# Editing a minibinder against a DDE-type integrase/transposase/recombinase

The target was a DDE-type integrase/transposase/recombinase from Lactobacillaceae.

Target sequence: MHNDYKQRFNLVNKDWHSAWCADITYIPLTNHKWVYLASVYNPNNHQVVAHRVGNEMTAELVTKTMQAAVKNTDKPVFLHSDMGSQYISDQFEKLLTKLNIKHSYSLKGHPYDNTYIENFHSMLKREIVFQTKFETIEEVTVSIDWHVR

Starting binder sequence: MSNEELRKALERLKEMIDRYENGDGDDEDRDEAYDMMDDMMFDLHDEAQVLAEKGLSNEVFDLLLETAEEMAKALKARRR

Computed backbone of the complex, before any changes:
């Protein structure tokens, strides 16, 4: 088990200036399928650093999102995420190691108390996901791209 | 939570939304009721995400989308 609970509490105390957050939002389609929005978020300036929509919640989806996030932006010291299989995958962990980024995890059933992440998710769901019956991943992608801009 | 449990919870939320939108709710409790319904909508949406790994039925999936849209419209009308 590679849970970094103590690092998460240390981040809350003083190190959020050095951390980004990663998470996945589930977006339902009218054809009874889900699409997945992977986001990398910088709580220090309230910016979505990168996002990517995919048909499957995979290690590749989150890895490509993180690669995009560091391509044109300074990298963080820490990346915080939950313990979803995509974030604890060898592919994702190898990327973070290569970039010299430390991985901080939320415990299962213990969401970290970070109002910036919760506010982003709530706003996205309330303003886009609940209001729109999306038929295609392309519609989702366009809508998210407009919202994030 | 099961598909049947989620369906019943969504139907109950939809009934509550309809009641307050039709003017049957108490005006003194209205703000609190809408906050509670908003919280319920988020909780049920999260439960659907968890259940989706085991298989969310088409009926419950459609009810989720309908209820979410109804809640969003109700909240938007109140904010003006």
């Amino acid at each position: 088990m590679h849970n970094d609970y103590k690092q998460r509490f240390n981040l809350v105390n003083k190190d959020w200036h050095s951390a980004w957050c990663a998470d996945i939002t589930y977006i339902p389609l009218t054809n009874h399928k889900w699409v997945y929005l992977a986001s990398v978020y910088n709580p220090n300036n309230h910016q979505v650093v990168a996002h990517r929509v995919g048909n499957e919640m995979t290690a590749e989806l989150v890895t490509k999102t993180m690669q995009a996030a560091v391509k044109n932006t300074d990298k963080p010291v820490f990346l915080h995420s939950d313990m979803g299989s995509q974030y604890i995958s060898d592919q994702f962990e190898k990327l973070l190691t290569k970039l010299n980024i430390k991985h901080s995890y939320s415990l299962k059933g213990h969401p970290y108390d970070n109002t910036y992440i919760e506010n982003f998710h709530s706003m996205l769901k309330r303003e886009i996901v609940f209001q729109t019956k999306f038929e295609t991943i392309e519609e989702v992608t366009v809508s998210i791209d407009w919202h994030v801009r | 939570m099961s598909n049947e449990e989620l369906r019943k919870a969504l139907e109950r939320l939809k009934e509550m939304i309809d009641r307050y939108e039709n003017g049957d709710g108490d005006d003194e409790d209205r703000d609190e009721a809408y906050d509670m319904m908003d919280d319920m909508m988020f909780d049920l949406h999260d439960e659907a995400q968890v259940l989706a790994e085991k298989g969310l039925s088409n009926e419950v999936f459609d009810l989720l989308l309908e209820t979410a849209e109804e809640m969003a419209k109700a909240l938007k009308a109140r904010r003006r």

All structures and binding changes described here were computed, not measured.

## 1. D46I+A68P

Where D46I+A68P was made, predicted affinity fell sharply, and the variant could not be placed reliably on the target. In the starting binder, Asp46 in helix 2 formed a salt bridge with target Lys125, and Ala68 in helix 3 rested against target Phe130. Isoleucine cannot pair with a charge, and proline tends to break helices, so either edit could have been responsible.

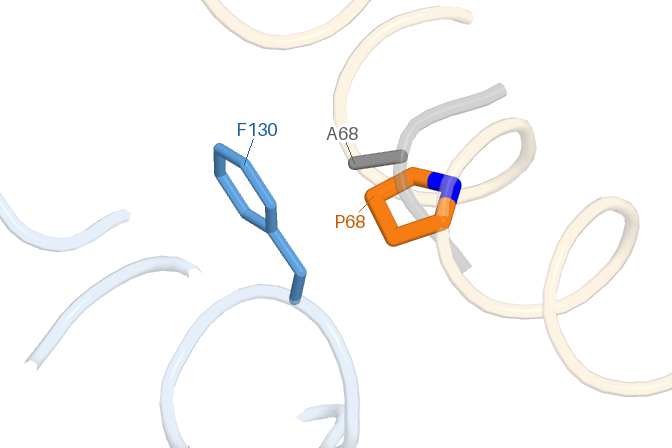
A68P beside target Phe130, with the old side chain in gray, the new one in orange and the target in blue. Throughout, dashed lines are the polar contacts of just the one model drawn; some don't hold up in repeat predictions, and the text doesn't count them.

## 2. F61S+E69W

The predicted binding call for F61S+E69W was a loss against the starting design. Binder Phe61 had nestled among target Pro28, His32, Lys33 and Trp34, whereas the small, polar serine made no lasting contact. Binder Trp69 lay against target Phe130, Gln131 and Lys133 and hydrogen-bonded to the Gln131 backbone, but gave up glutamate's salt bridge to Lys133. Losing the ring at 61 plausibly outweighed the new contacts, although the edits were not separated.

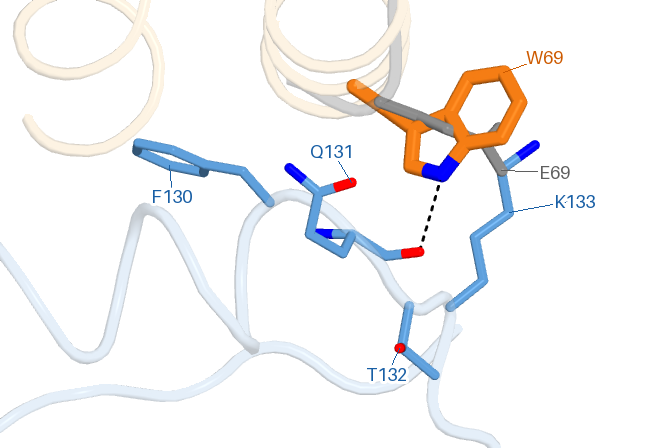
E69W with target Phe130, Gln131, Thr132 and Lys133.

## 3. F42L

The computed binding outlook for F42L was positive. In helix 2, leucine touched the same target residues as phenylalanine had: Ser122, Lys125, Arg126 and Phe130. Nearby, binder Asp38 gained packing against target Arg126, binder Asp39 formed a salt bridge to that arginine, and binder His45 met target Lys125. Binder His45 and Leu64 both left target Trp34. The smaller hydrophobic side chain may have let helix 2 settle better against the target's helix. This variant became the best design so far.

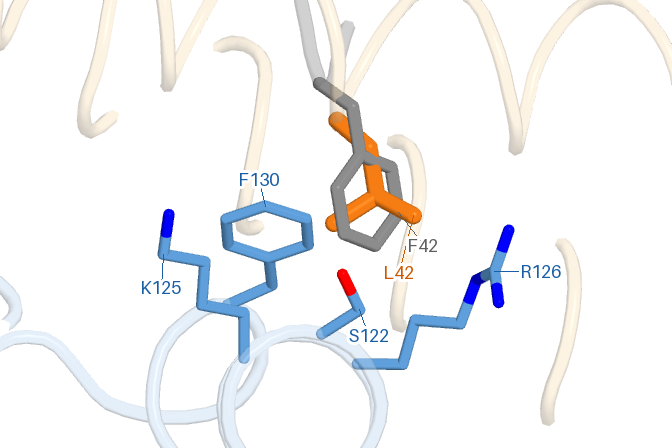
F42L among target Ser122, Lys125, Arg126 and Phe130.

## 4. A72I

With A72I added, modelled affinity dropped, and the edit was not kept. Isoleucine in helix 3 reached only what alanine had, target Phe130 and Gln131, while binder Gln49 lost contact with target Trp34. The branched side chain may have been too bulky for this close approach.

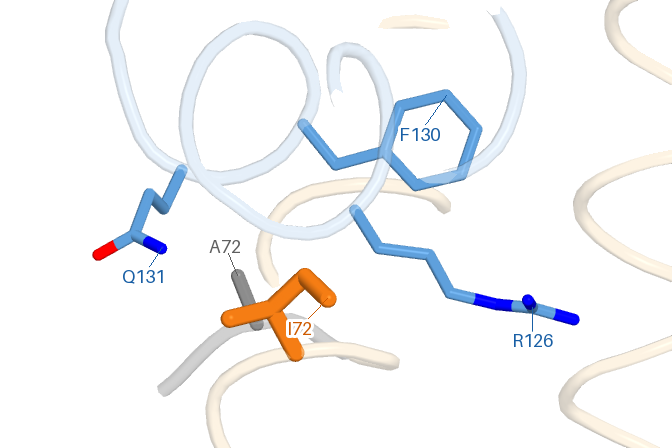
A72I near target Arg126, Phe130 and Gln131.

## 5. L56D+N58Y

For L56D+N58Y, the prediction was a large loss of binding. Binder Asn58 in helix 3 had hydrogen-bonded to target His32, which tyrosine only grazed. In the binder's loop, Leu56 had brushed target Trp34, and aspartate found no regular partner. The hydrogen bond from binder Gln49 to target Lys125 also disappeared. A poorer fit at His32 was a plausible cause, but the new loop charge could have contributed.

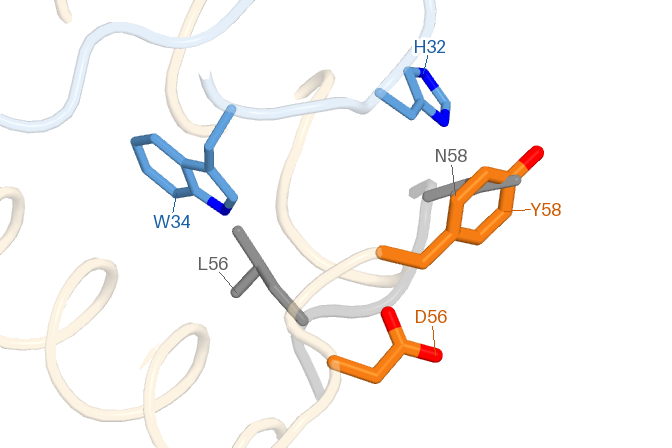
L56D+N58Y with target His32 and Trp34.

## 6. H45D+E66Y

The modelled outlook for H45D+E66Y was roughly neutral. Binder Asp45 retained histidine's contacts with target Lys125 and Phe130 and added a salt bridge to the lysine. Binder Tyr66 lost glutamate's faint contact with target Lys133. Elsewhere, target Trp34 traded binder Ala48 and Gln49 for Leu56. Gains and losses may have cancelled, and F42L alone remained the best design so far.

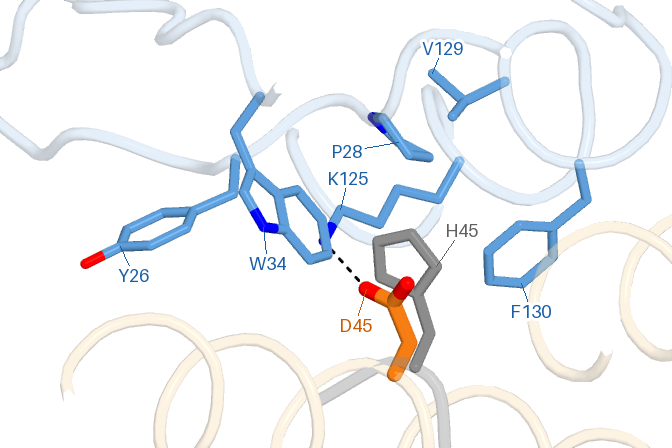
H45D amid target Tyr26, Pro28, Trp34, Lys125, Val129 and Phe130.

## 7. Q49V+E69V

Where Q49V+E69V was made, predicted affinity climbed. Binder Val49 stayed against target Tyr26 and Trp34 while giving up glutamine's hydrogen bonds to target Thr25 and Lys125. Binder Val69 exchanged the salt bridge with target Lys133 for contact with Thr132, and binder Leu65 now reached that lysine. Compact nonpolar groups may have suited these sites because polar groups pay a price for shedding water. Neither edit could be credited alone, and both joined F42L in the best design so far.

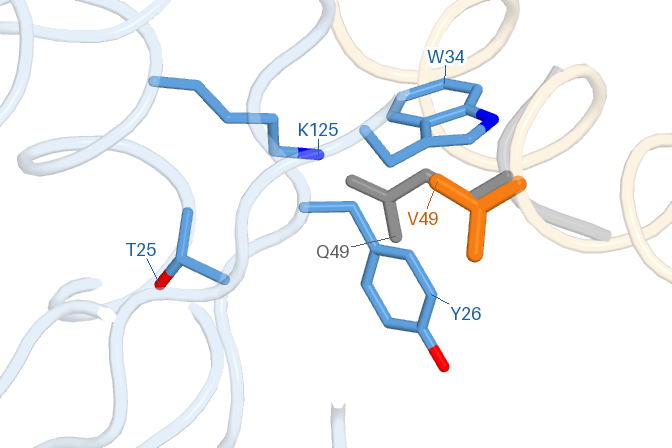
Q49V with target Thr25, Tyr26, Trp34 and Lys125.

## 8. E53Q

The computed binding call for E53Q was essentially no change. Neither glutamate nor glutamine at this helix 2 position held a contact with the target, which probably explained why the charge mattered little. The edit was not carried forward.

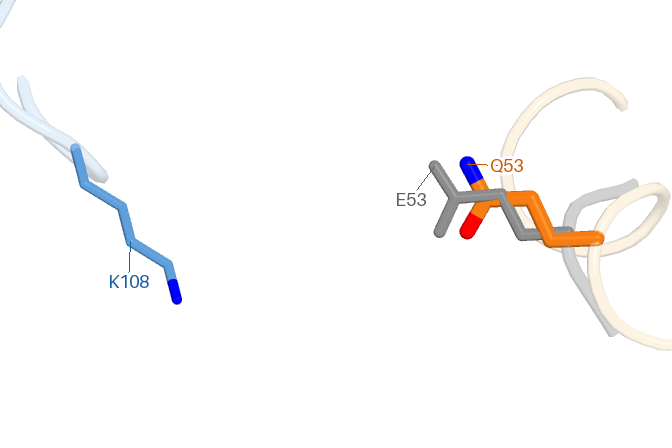
E53Q shown with target Lys108.

## 9. E66W

For E66W, the predicted binding outlook was strongly negative. Binder Glu66 in helix 3 had only skimmed target Lys133, and tryptophan made no persistent contact. Farther away, binder Leu42 lost target Ser122, Lys125 and Phe130, while binder Leu64 met target Trp34 and binder Leu75 met target Arg126. This suggested a shifted binder, though the local contacts did not explain why.

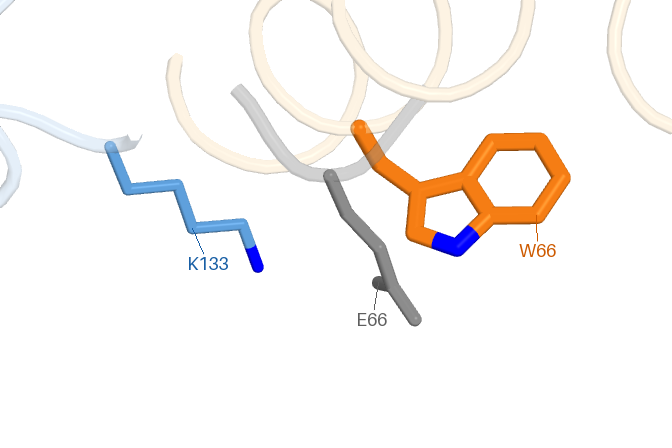
E66W beside target Lys133.

## 10. L42I

With L42I, expected affinity was preserved. Isoleucine covered the same target patch of Ser122, Lys125, Arg126 and Phe130, although without the backbone hydrogen bond that binder Leu42 made to Lys125. The site appeared to accept either aliphatic shape, and leucine stayed.

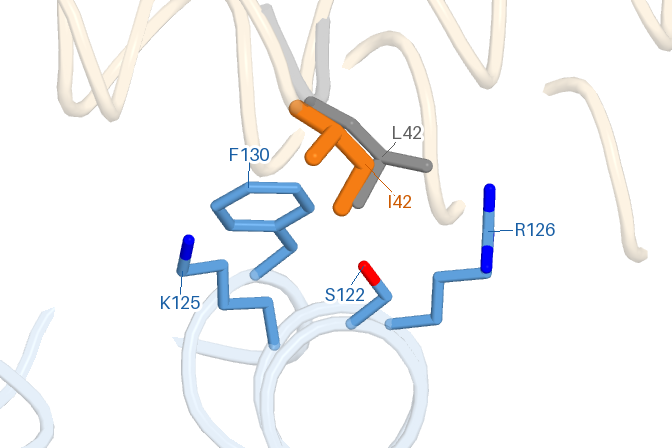
L42I among target Ser122, Lys125, Arg126 and Phe130.

## 11. H45L+L65M

The modelled call for H45L+L65M was a heavy loss, with no dependable bound arrangement. Binder His45 had hydrogen-bonded to the backbone of target Tyr26 and lain against Tyr26, Lys125 and Phe130. Binder Leu65 had touched target Pro28, Thr30 and Lys133. Leucine at 45 could offer neither histidine's hydrogen bond nor aspartate's salt bridge, which hinted at a need for polarity, but the methionine could not be ruled out.

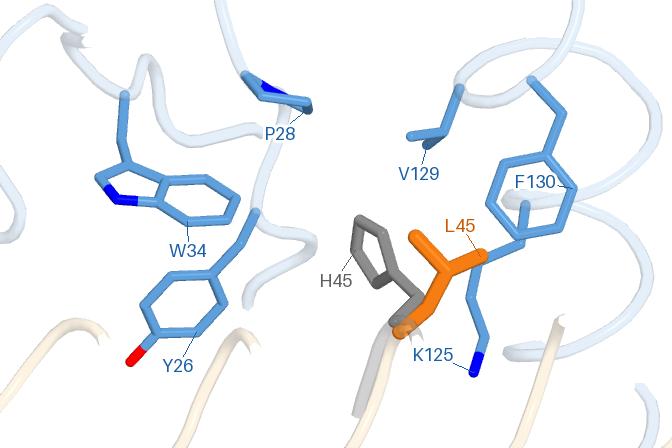
H45L laid onto the earlier design's pose, near target Tyr26, Trp34, Lys125 and Phe130.

## 12. L65Q

The binding outlook for L65Q was predicted to be neutral. Binder Gln65 kept contact with target Pro28, lost Thr30 and Lys133, and hydrogen-bonded to the backbone of target Leu29. The new bond may have offset the lost packing. Leucine was retained.

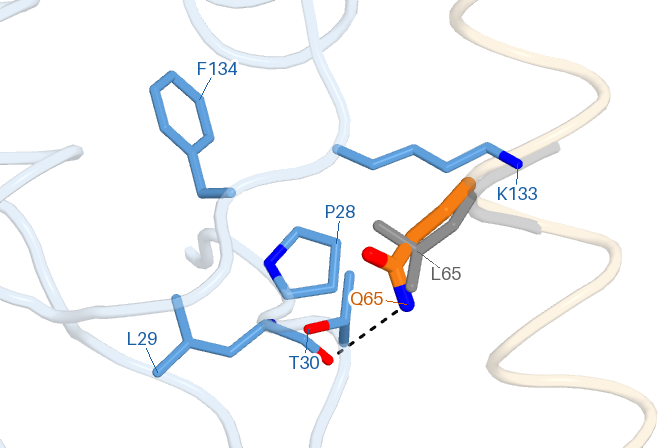
L65Q with target Pro28, Leu29, Thr30, Lys133 and Phe134.

## 13. E66R

Where E66R was made, computed affinity plunged, and no trustworthy complex emerged. Reversing the binder's charge near target Lys133 could have caused repulsion. Yet uncharged tryptophan had also fared badly, while tyrosine had been tolerated alongside H45D, so charge alone did not account for this position.

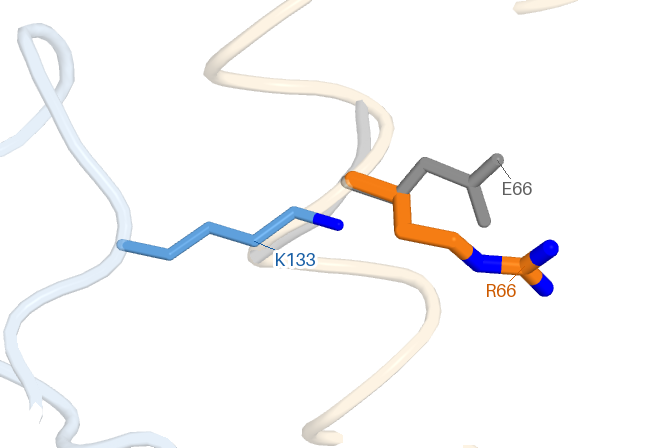
E66R laid onto the earlier design's pose, beside target Lys133.

## 14. D38W

For D38W, the prediction was little change in binding. In helix 2, binder Asp38 had formed a salt bridge with target Arg126, whereas tryptophan lay against both Arg126 and Phe130. Meanwhile, binder Leu42 parted from target Arg126, and binder Phe61 from target Lys33. Aromatic packing seemed only to repay what was lost, and aspartate stayed.

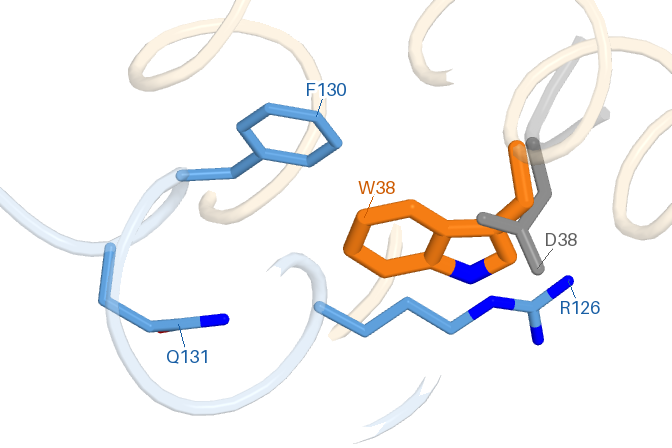
D38W near target Arg126, Phe130 and Gln131.

## 15. N58Y

The modelled binding outlook for N58Y alone was strongly negative. Binder Asn58 had hydrogen-bonded to target His32, but tyrosine instead met Arg126 on the target's helix, suggesting a different placement of the binder. Binder Asp38 and Leu42 lost their packing against that arginine. Tyrosine was thus damaging even without L56D, perhaps because it could not reproduce asparagine's short polar contact.

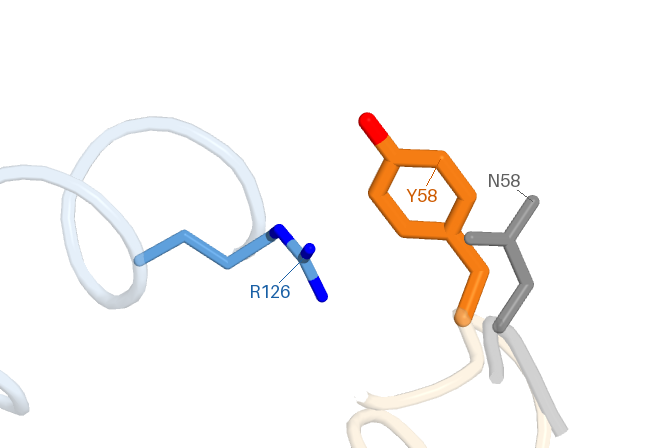
N58Y beside target Arg126, with the old binder laid onto the new pose.

## 16. D62Y+E66A

With D62Y+E66A, predicted affinity fell steeply, and the binder's position became uncertain. The variant removed acidic groups from helix 3: Asp62, which had hydrogen-bonded to target His32, and Glu66, which lay near target Lys133. Earlier variants had shown sensitivity in both regions, so the loss could not be assigned to either edit.

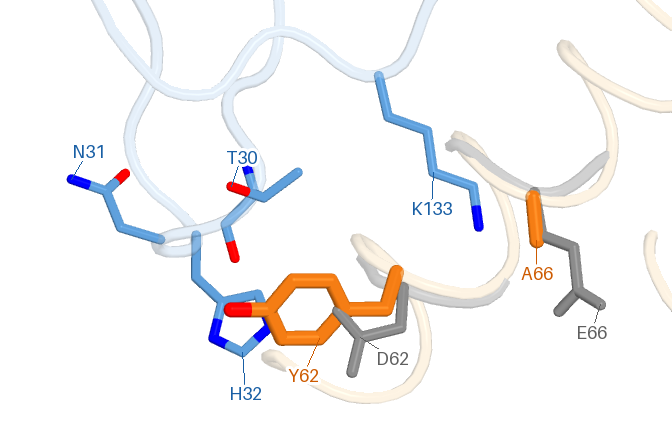
D62Y+E66A laid onto the earlier design's pose, with target Thr30, Asn31, His32 and Lys133.

## The final design and what the predictions favored

The best design overall carried F42L+Q49V+E69V. It was predicted to bind far better than the start, and its interface was modelled with confidence.

Final binder sequence: MSNEELRKALERLKEMIDRYENGDGDDEDRDEAYDMMDDMMLDLHDEAVVLAEKGLSNEVFDLLLETAVEMAKALKARRR

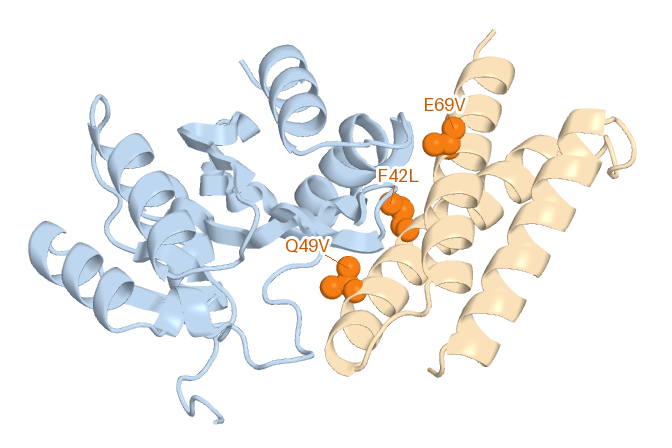
The final complex, with the target in pale blue, the binder in pale orange and the side chains of F42L+Q49V+E69V as orange spheres.

Along binder helix 2, the predictions favored leucine or isoleucine at 42, facing target Ser122, Lys125, Arg126 and Phe130. Binder Asp38 and Asp46 paired with target Arg126 and Lys125 respectively, though tryptophan was tolerated at 38. Binder position 45 appeared to suit a polar side chain. Valines at 49 and 69 were favored together, the former against target Tyr26 and Trp34 and the latter against target Thr132.

Along binder helix 3, the favored designs kept aromatic Phe61 against target Pro28 and Trp34, short polar Asn58 and Asp62 at target His32, and small Ala68 and Ala72 against target Phe130. Binder position 65 accepted leucine or glutamine, and Glu66 was best left alone despite its slight contact.

The clearest binder changes to avoid were tyrosine at 58, tryptophan or arginine at 66, and isoleucine at 72. Evidence from paired edits also argued, less directly, against proline within helix 3, removing the ring at 61, or replacing the polar groups at 45, 46 and 62 with more hydrophobic ones.